# Tuning an antibody Fv against GrdX

The target, the bacterial protein GrdX: MIEPLFIVTNNPMSKEKFEKDYEVIYIDGVAMEVLKKVRDFIHIGHKLLTHPLMGSVKPNETPYRTVCVSKEKLQGLDMQSLEFIENSIVTTEKFLKDFRTPNWSEKILLDFQLIDSDLIDHAIN

The starting heavy-chain and light-chain variable domains: VH: QVQLQESGPGLVKPSQTLSLTCSFSGFSLSTSGVAVGWIRQPSGKGLEWLAYIESTGYTSYNPSLKSRLTISKDTSKNQVSLKITSVTAADTAVYFCARRFVDAFDYWGQGTLVTVSS VL: DIQMTQSTSSLSASVGDRVTITCRASQRIGISLAWYQQKPGKAVKLLIYYTDNLQSGVPSRFSGSGSGTDYTLTISSLQQEDFATYFCQQSLGSRPTFGQGTKLEIK

Structure prediction before any mutation:
């Protein structure tokens, strides 16, 4: 069983699915805003419980990210979490600079939402 | 000791471009999670956030003003600049720069008054 | 955009009083809320970040609370230097917004 957690996401499907059982911080914005919010939480002592770029979908292709962080704060900064989130931000920036997020149909966007929420559901249950 | 100080023209004519510079010390804009931003306050009114720029070069702008705003940084000089094009009397305000770290603006400059008047 | 509402624009109080200032968000913002103090001719000062974390150097008489959409700044025993204007600010995403301010005046 994973420790007590809260969820940071821009995915409306993740919000709806997980807000029943978890605190969900929903950002109506781009995936990079989710990553940067998680970085801020790490700086105040929370740690990553899931990898920010979990799954095989490229950061420029999916518009959605859902990340789990510890509810409890460490007394210091978790350096492994900071390294993972900084690398995830740099990787995402590079992919967005080098490639475009396609203008996906609504049906395909729902598929990305489902993939993102299912990855997290599998990781925490 | 973290310090920020604004410098600007004081008086600007309508339709011109307002240029502001924030000079800071006691921190580097190369540090993870650090940003510098601009907030303004018209006389007797509340605070209005304008923009910030992060250590990575990421910029965020107030959507109601974004077509007129440009924020930039010079990390080696510890400076952040803001330009506001096509100014009007509504842009008359005290302009503050502030460091943003972990969700909040934790250190502010003392502010500089800019008056837009013909 | 997320609107922050401070329903009270002005409050009168006496030294020693317990004072509460409220702030409401137009949507849920979780813990992403800060409080600031502004005095005329002085730099703006961060008091509280992440709803209830006291900024270094801020007296312990200041505290914050709230969740969801409703937030409170409390001053447990008002001091003369606490007469100022207080602003809340959300920063859930990358576009922070401020409340309009609450001016705390001497009764």
């Amino acid at each position: 069983m994973i420790e007590p957690l809260f969820i940071v996401t821009n995915n409306p499907m993740s919000k709806e699915k997980f807000e029943k059982d978890y605190e969900v911080i929903y950002i109506d914005g781009v995936a990079m805003e989710v990553l940067k919010k998680v970085r801020d939480f790490i700086h105040i002592g929370h740690k990553l419980l899931t990898h920010p770029l979990m799954g095989s979908v490229k950061p420029n292709e999916t518009p959605y990210r859902t990340v789990c962080v510890s509810k409890e704060k460490l007394q210091g900064l978790d350096m492994q979490s900071l390294e993972f989130i900084e690398n995830s931000i740099v990787t995402t920036e590079k992919f967005l600079k080098d490639f475009r997020t396609p203008n996906w149909s609504e049906k395909i966007l729902l598929d990305f939402q489902l993939i993102d929420s299912d990855l997290i559901d599998h990781a925490i249950n | 000791q973290v310090q920020l100080q604004e410098s600007g023209p004081g008086l600007v004519k309508p339709s011109q471009t307002l240029s502001l510079t924030c000079s800071f010390s006691g921190f580097s804009l190369s540090t993870s999670g650090v940003a510098v931003g601009w907030i303004r306050q018209p006389s007797g009114k509340g605070l209005e956030w304008l923009a910030y720029i992060e250590s990575t070069g990421y910029t965020s702008y107030n959507p109601s003003l974004k077509s007129r705003l440009t924020i930039s940084k010079d990390t080696s000089k510890n400076q952040v600049s803001l330009k506001i094009t096509s100014v009007t009397a509504a842009d008359t305000a005290v302009y503050f720069c502030a460091r943003r770290f972990v969700d909040a603006f934790d250190y502010w400059g003392q502010g500089t008054l800019v008056t837009v008047s013909s | 955009d997320i609107q922050m509402t401070q329903s009270t624009s002005s409050l009168s109080a006496s030294v020693g009083d317990r004072v509460t200032i409220t702030c409401r968000a137009s949507q849920r913002i979780g813990i992403s809320l800060a409080w600031y103090q502004q005095k005329p001719g002085k730099a703006v000062k961060l008091l509280i970040y992440y709803t209830d974390n006291l900024q270094s150097g801020v007296p312990s008489r200041f505290s914050g609370s709230g969740s969801g959409t409703d937030y409170t700044l409390t001053i447990s025993s008002l001091q003369q230097e606490d007469f100022a204007t207080y602003f809340c600010q959300q920063s859930l995403g990358s576009r922070p917004t401020f409340g309009q301010g609450t001016k705390l005046e001497i009764k």

The site centred on a GrdX helix carrying charged E33, K36, K37, R39 and D40, followed by F41, H43 and I44. Each chain is numbered sequentially, without an antibody numbering scheme. All structures and outcomes were computed predictions, and nothing was measured in a laboratory.

## 1. Heavy-chain G33D and E54D, light-chain S32R

Heavy-chain G33 grazed target R39, heavy-chain E54 formed salt bridges with target K36 and R39, and light-chain S32 hydrogen-bonded to target K37. The mutant was predicted to bind far worse than the start. It could not be placed reliably on GrdX, and no single mutation could be blamed.

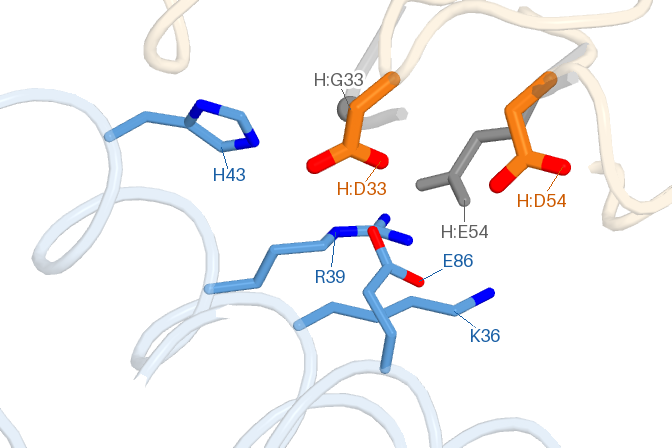
Heavy-chain E54D and G33D overlaid on the earlier pose near target K36, R39, H43 and E86, with old side chains gray, new ones orange and target residues blue. These views use one predicted model apiece and draw its polar contacts as dashes; the text follows the consensus of the predictions, so the two can differ.

## 2. Heavy-chain G33S

The glycine beside target R39 became serine, and predicted binding worsened. The pose was uncertain, but a penalty for so small a side chain suggested that this position needed glycine's compactness or backbone freedom.

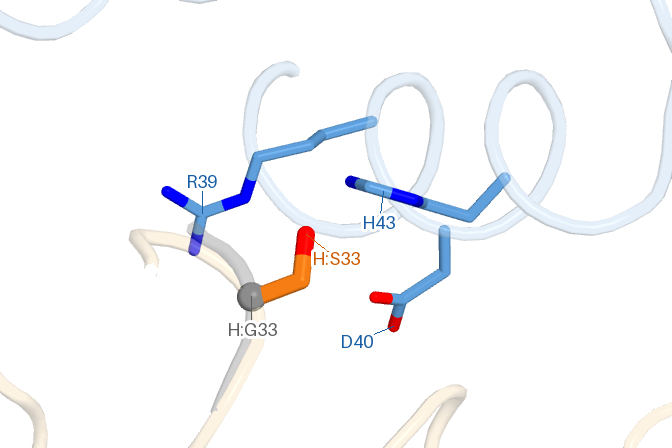
Heavy-chain G33S with target R39, D40 and H43.

## 3. Heavy-chain F101T

F101 in CDR-H3 rested against target H43. With threonine there, the Fv was predicted to bind far worse. No dependable pose emerged, probably because a short, branched side chain could not replace the ring's broad packing surface.

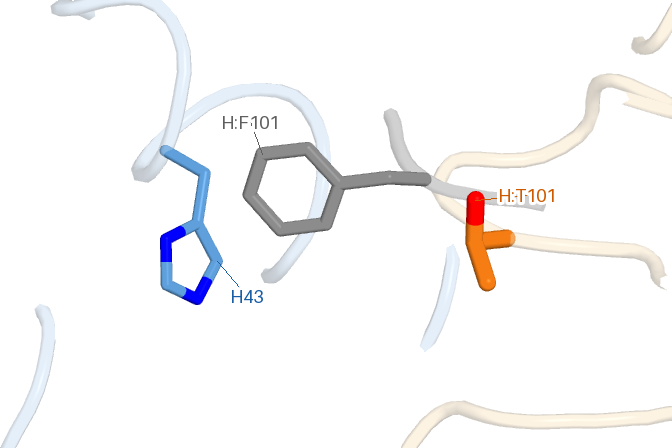
Heavy-chain F101T with target H43.

## 4. Heavy-chain T56S, light-chain I31Y and S91D

Heavy-chain T56 brushed target K36 and E93, light-chain I31 lay against target F41, and light-chain S91 made a backbone hydrogen bond to target K37. This mutant was predicted to bind better and became the best design so far.

S56 stayed near target E93, Y31 grazed target E23, and D91 kept the backbone bond. Heavy-chain R100 gained a salt bridge with target D40 while nearing the like-charged K37, and heavy-chain D103 lost its bridge to K37. Which mutation helped was unclear.

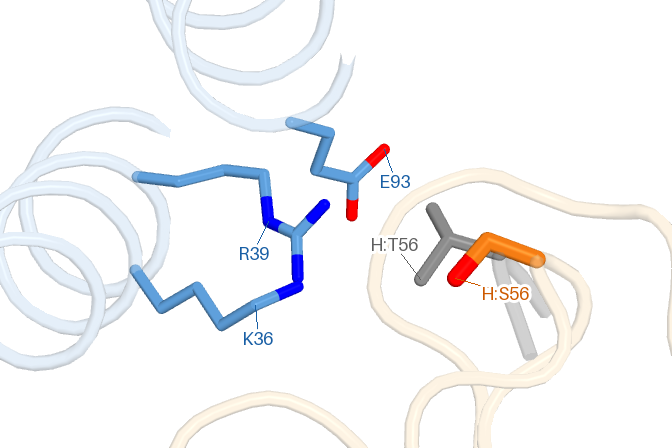
Heavy-chain T56S with target K36, R39 and E93.

## 5. Heavy-chain E54R

Arginine replaced the CDR-H2 glutamate that paired with target K36 and R39. Predicted binding fell far below that of mutant 4. There was no trustworthy pose, and the likely cause was a positive side chain facing an already positive patch.

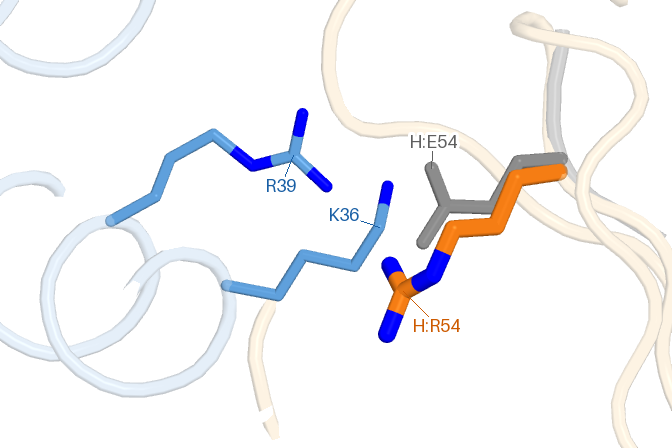
Heavy-chain E54R overlaid on the earlier pose, with target K36 and R39.

## 6. Heavy-chain V102R, light-chain Q27Y and Y49L

Heavy-chain V102 sat against target D40 and I44. Light-chain Y49, a framework residue, also covered I44, while light-chain Q27 skimmed target Y26. The combination was predicted to bind far worse, and its placement was uncertain. Disturbed hydrophobic packing around I44 was plausible, though none of these mutations was tested alone.

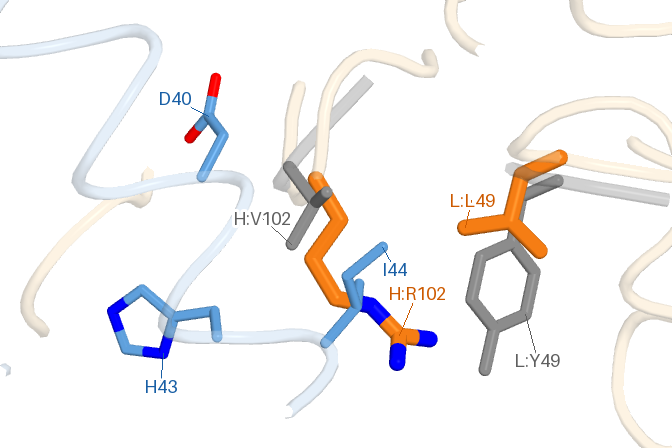
Heavy-chain V102R and light-chain Y49L with target D40, H43 and I44.

## 7. Heavy-chain G33R and R100K, light-chain G30K

Heavy-chain G33 bordered target R39, heavy-chain R100 paired with target D40, and light-chain G30 lightly touched target E23 and I25. Far worse binding was predicted.

R33 put positive charge beside target R39, and K100 held no lasting contact. K30 formed a salt bridge with target E23 and packed against F6, I25 and F41, but the Fv lost packing on target I44. The losses apparently outweighed the gains.

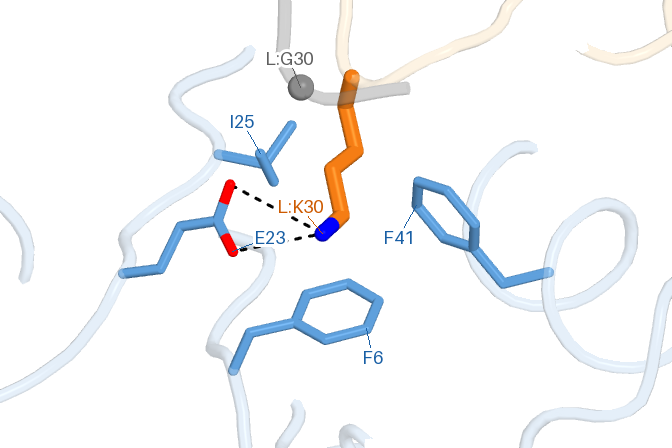
Light-chain G30K with target F6, E23, I25 and F41.

## 8. Heavy-chain S55L

S55 in CDR-H2 had no consistent contact with GrdX. The leucine mutant was predicted to bind better than mutant 4 and was carried forward. L55 made no lasting contact either, although light-chain L92 regained packing on target I27, lost in mutant 4. Local contacts did not explain the gain.

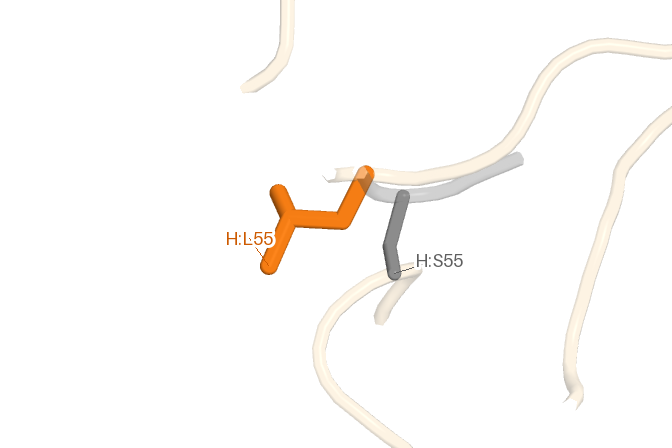
Heavy-chain S55L, with no target residue near enough to draw.

## 9. Light-chain G30K

This time the lysine came alone, replacing a CDR-L1 glycine that grazed target I25. It was predicted to bind far worse than the best design so far. K30 lay against target E23 and I25, but light-chain L92 lost its packing on target I27. Removing glycine may have shifted the neighbouring loops.

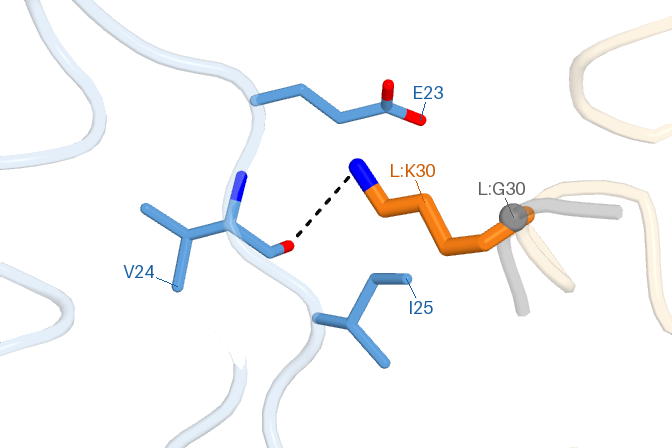
Light-chain G30K with target E23, V24 and I25.

## 10. Light-chain D91S

D91, with its backbone hydrogen bond to target K37, reverted to serine. Predicted binding was about the same, so D91 stayed.

The bond survived, as expected of a backbone contact. Heavy-chain D103 recovered its salt bridge with target K37 as heavy-chain R100 lost its own with target D40, seemingly an even trade. Mutant 4 therefore probably owed more to heavy-chain T56S, light-chain I31Y or both.

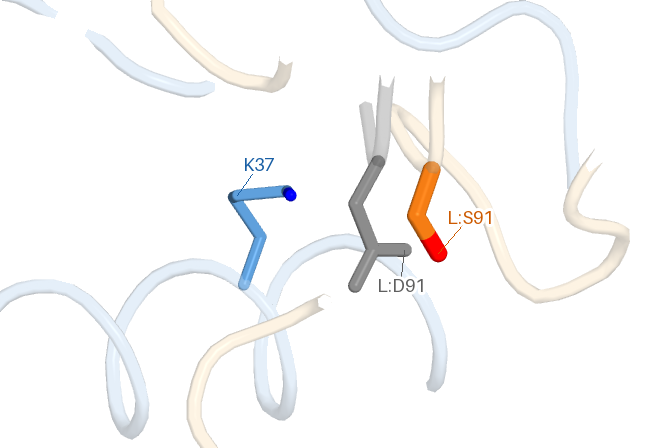
Light-chain D91S with target K37.

## 11. Heavy-chain G33E, light-chain Q27L and Y49K

Heavy-chain G33 lay just within reach of target R39, H43 and E86. Light-chain Q27 brushed target Y26, and light-chain Y49 rested on target I44. Together the mutations were predicted to make binding far worse, and no reliable pose was found. Crowding at the glycine or a charge beside hydrophobic I44 could have contributed.

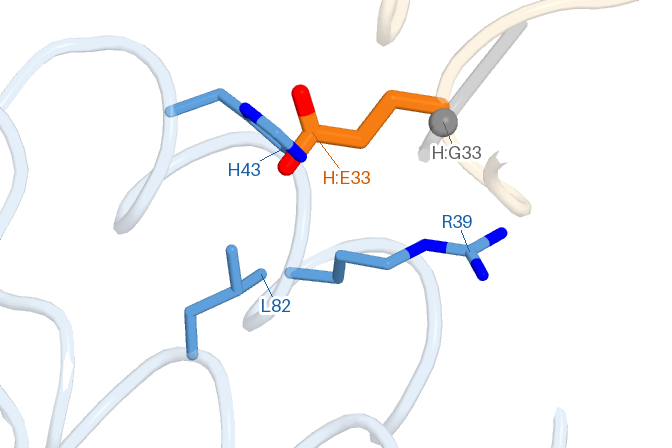
Heavy-chain G33E overlaid on the earlier pose, with target R39, H43 and L82.

## 12. Light-chain G93N

G93 in CDR-L3 made only glancing contact with target I27. The mutant was predicted to bind better, replacing mutant 8 as the best design so far.

N93 itself only skimmed target I27 and E33, but light-chain Y31 now packed against target F6 and E23 and hydrogen-bonded to E23. The benefit was probably indirect, through better seating of that tyrosine.

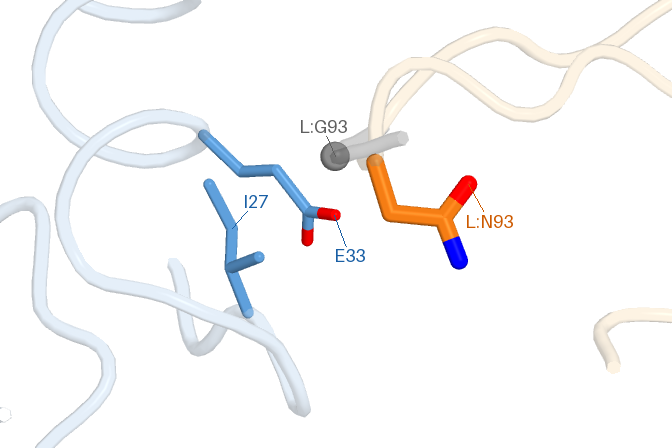
Light-chain G93N with target I27 and E33.

## 13. Light-chain G30Y

Tyrosine replaced the glycine next to target I25, and the Fv was predicted to bind worse than mutant 12. Y30 packed against target V24 and I25, while light-chain Y31 lost its hold on target F6 and E23. As with lysine, a larger side chain here seemed to gain contacts at the expense of more useful ones.

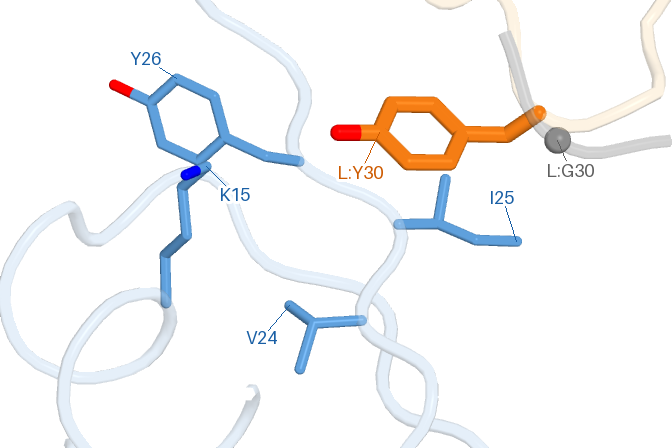
Light-chain G30Y with target K15, V24, I25 and Y26.

## 14. Heavy-chain E54M

E54, still paired with target K36 and R39, became methionine, similar in size but uncharged. The prediction was for far worse binding. M54 lay against K36 without the salt bridges, and light-chain Y31 lost its contacts with target F6 and E23. Alongside E54R, this suggested that the negative charge mattered.

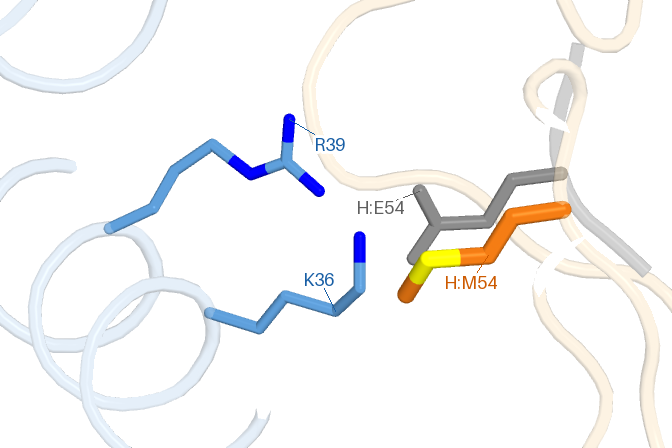
Heavy-chain E54M with target K36 and R39.

## 15. Heavy-chain F101H, light-chain L92Y and N93S

Heavy-chain F101 packed against target H43 and light-chain L92 against target I27, while light-chain N93 grazed target I27 and E33. This mutant was predicted to bind far worse. Its pose was unresolved, so disrupted packing at H43 or I27 remained only a possible cause.

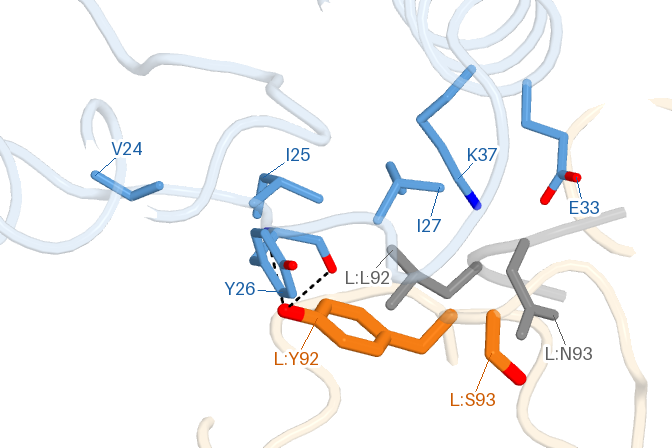
Light-chain L92Y and N93S with target residues including I27, E33 and K37.

## What GrdX wants from a binder

Mutant 12 was the overall best and was predicted to bind far better than the start. It carried heavy-chain S55L and T56S and light-chain I31Y, S91D and G93N.

Its sequences: VH: QVQLQESGPGLVKPSQTLSLTCSFSGFSLSTSGVAVGWIRQPSGKGLEWLAYIELSGYTSYNPSLKSRLTISKDTSKNQVSLKITSVTAADTAVYFCARRFVDAFDYWGQGTLVTVSS VL: DIQMTQSTSSLSASVGDRVTITCRASQRIGYSLAWYQQKPGKAVKLLIYYTDNLQSGVPSRFSGSGSGTDYTLTISSLQQEDFATYFCQQDLNSRPTFGQGTKLEIK

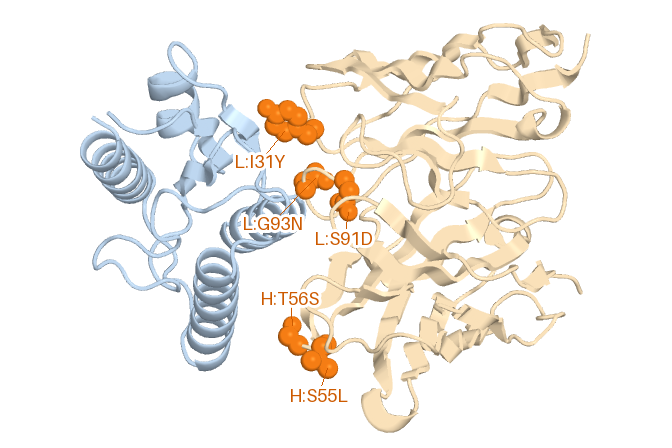
The final complex, with GrdX pale blue, the Fv pale orange and mutated side chains as orange spheres.

On the charged part of the helix, the predictions favored glutamate at heavy-chain 54, facing target K36 and R39. Heavy-chain R100 paired with target D40 and light-chain R95 with target E33. Hydrogen bonds linked heavy-chain S32 to target H43 and E86, and light-chain S32 and D91 to target K37, with serine serving about equally at 91.

For packing, they favored phenylalanine at heavy-chain 101 against target H43. The best design also kept heavy-chain V102 and light-chain Y49 and Y50 around target I44, light-chain L92 on target I27, and light-chain Y31 on target F6 and E23. Heavy-chain L55 and light-chain N93 appeared to help indirectly.

The predictions argued against removing the charge at heavy-chain 54, losing the ring at heavy-chain 101, or replacing the glycines at heavy-chain 33 and light-chain 30, even when a new side chain added contacts. Positive charge beside target I44 also looked unfavorable, though it was tried only in combinations.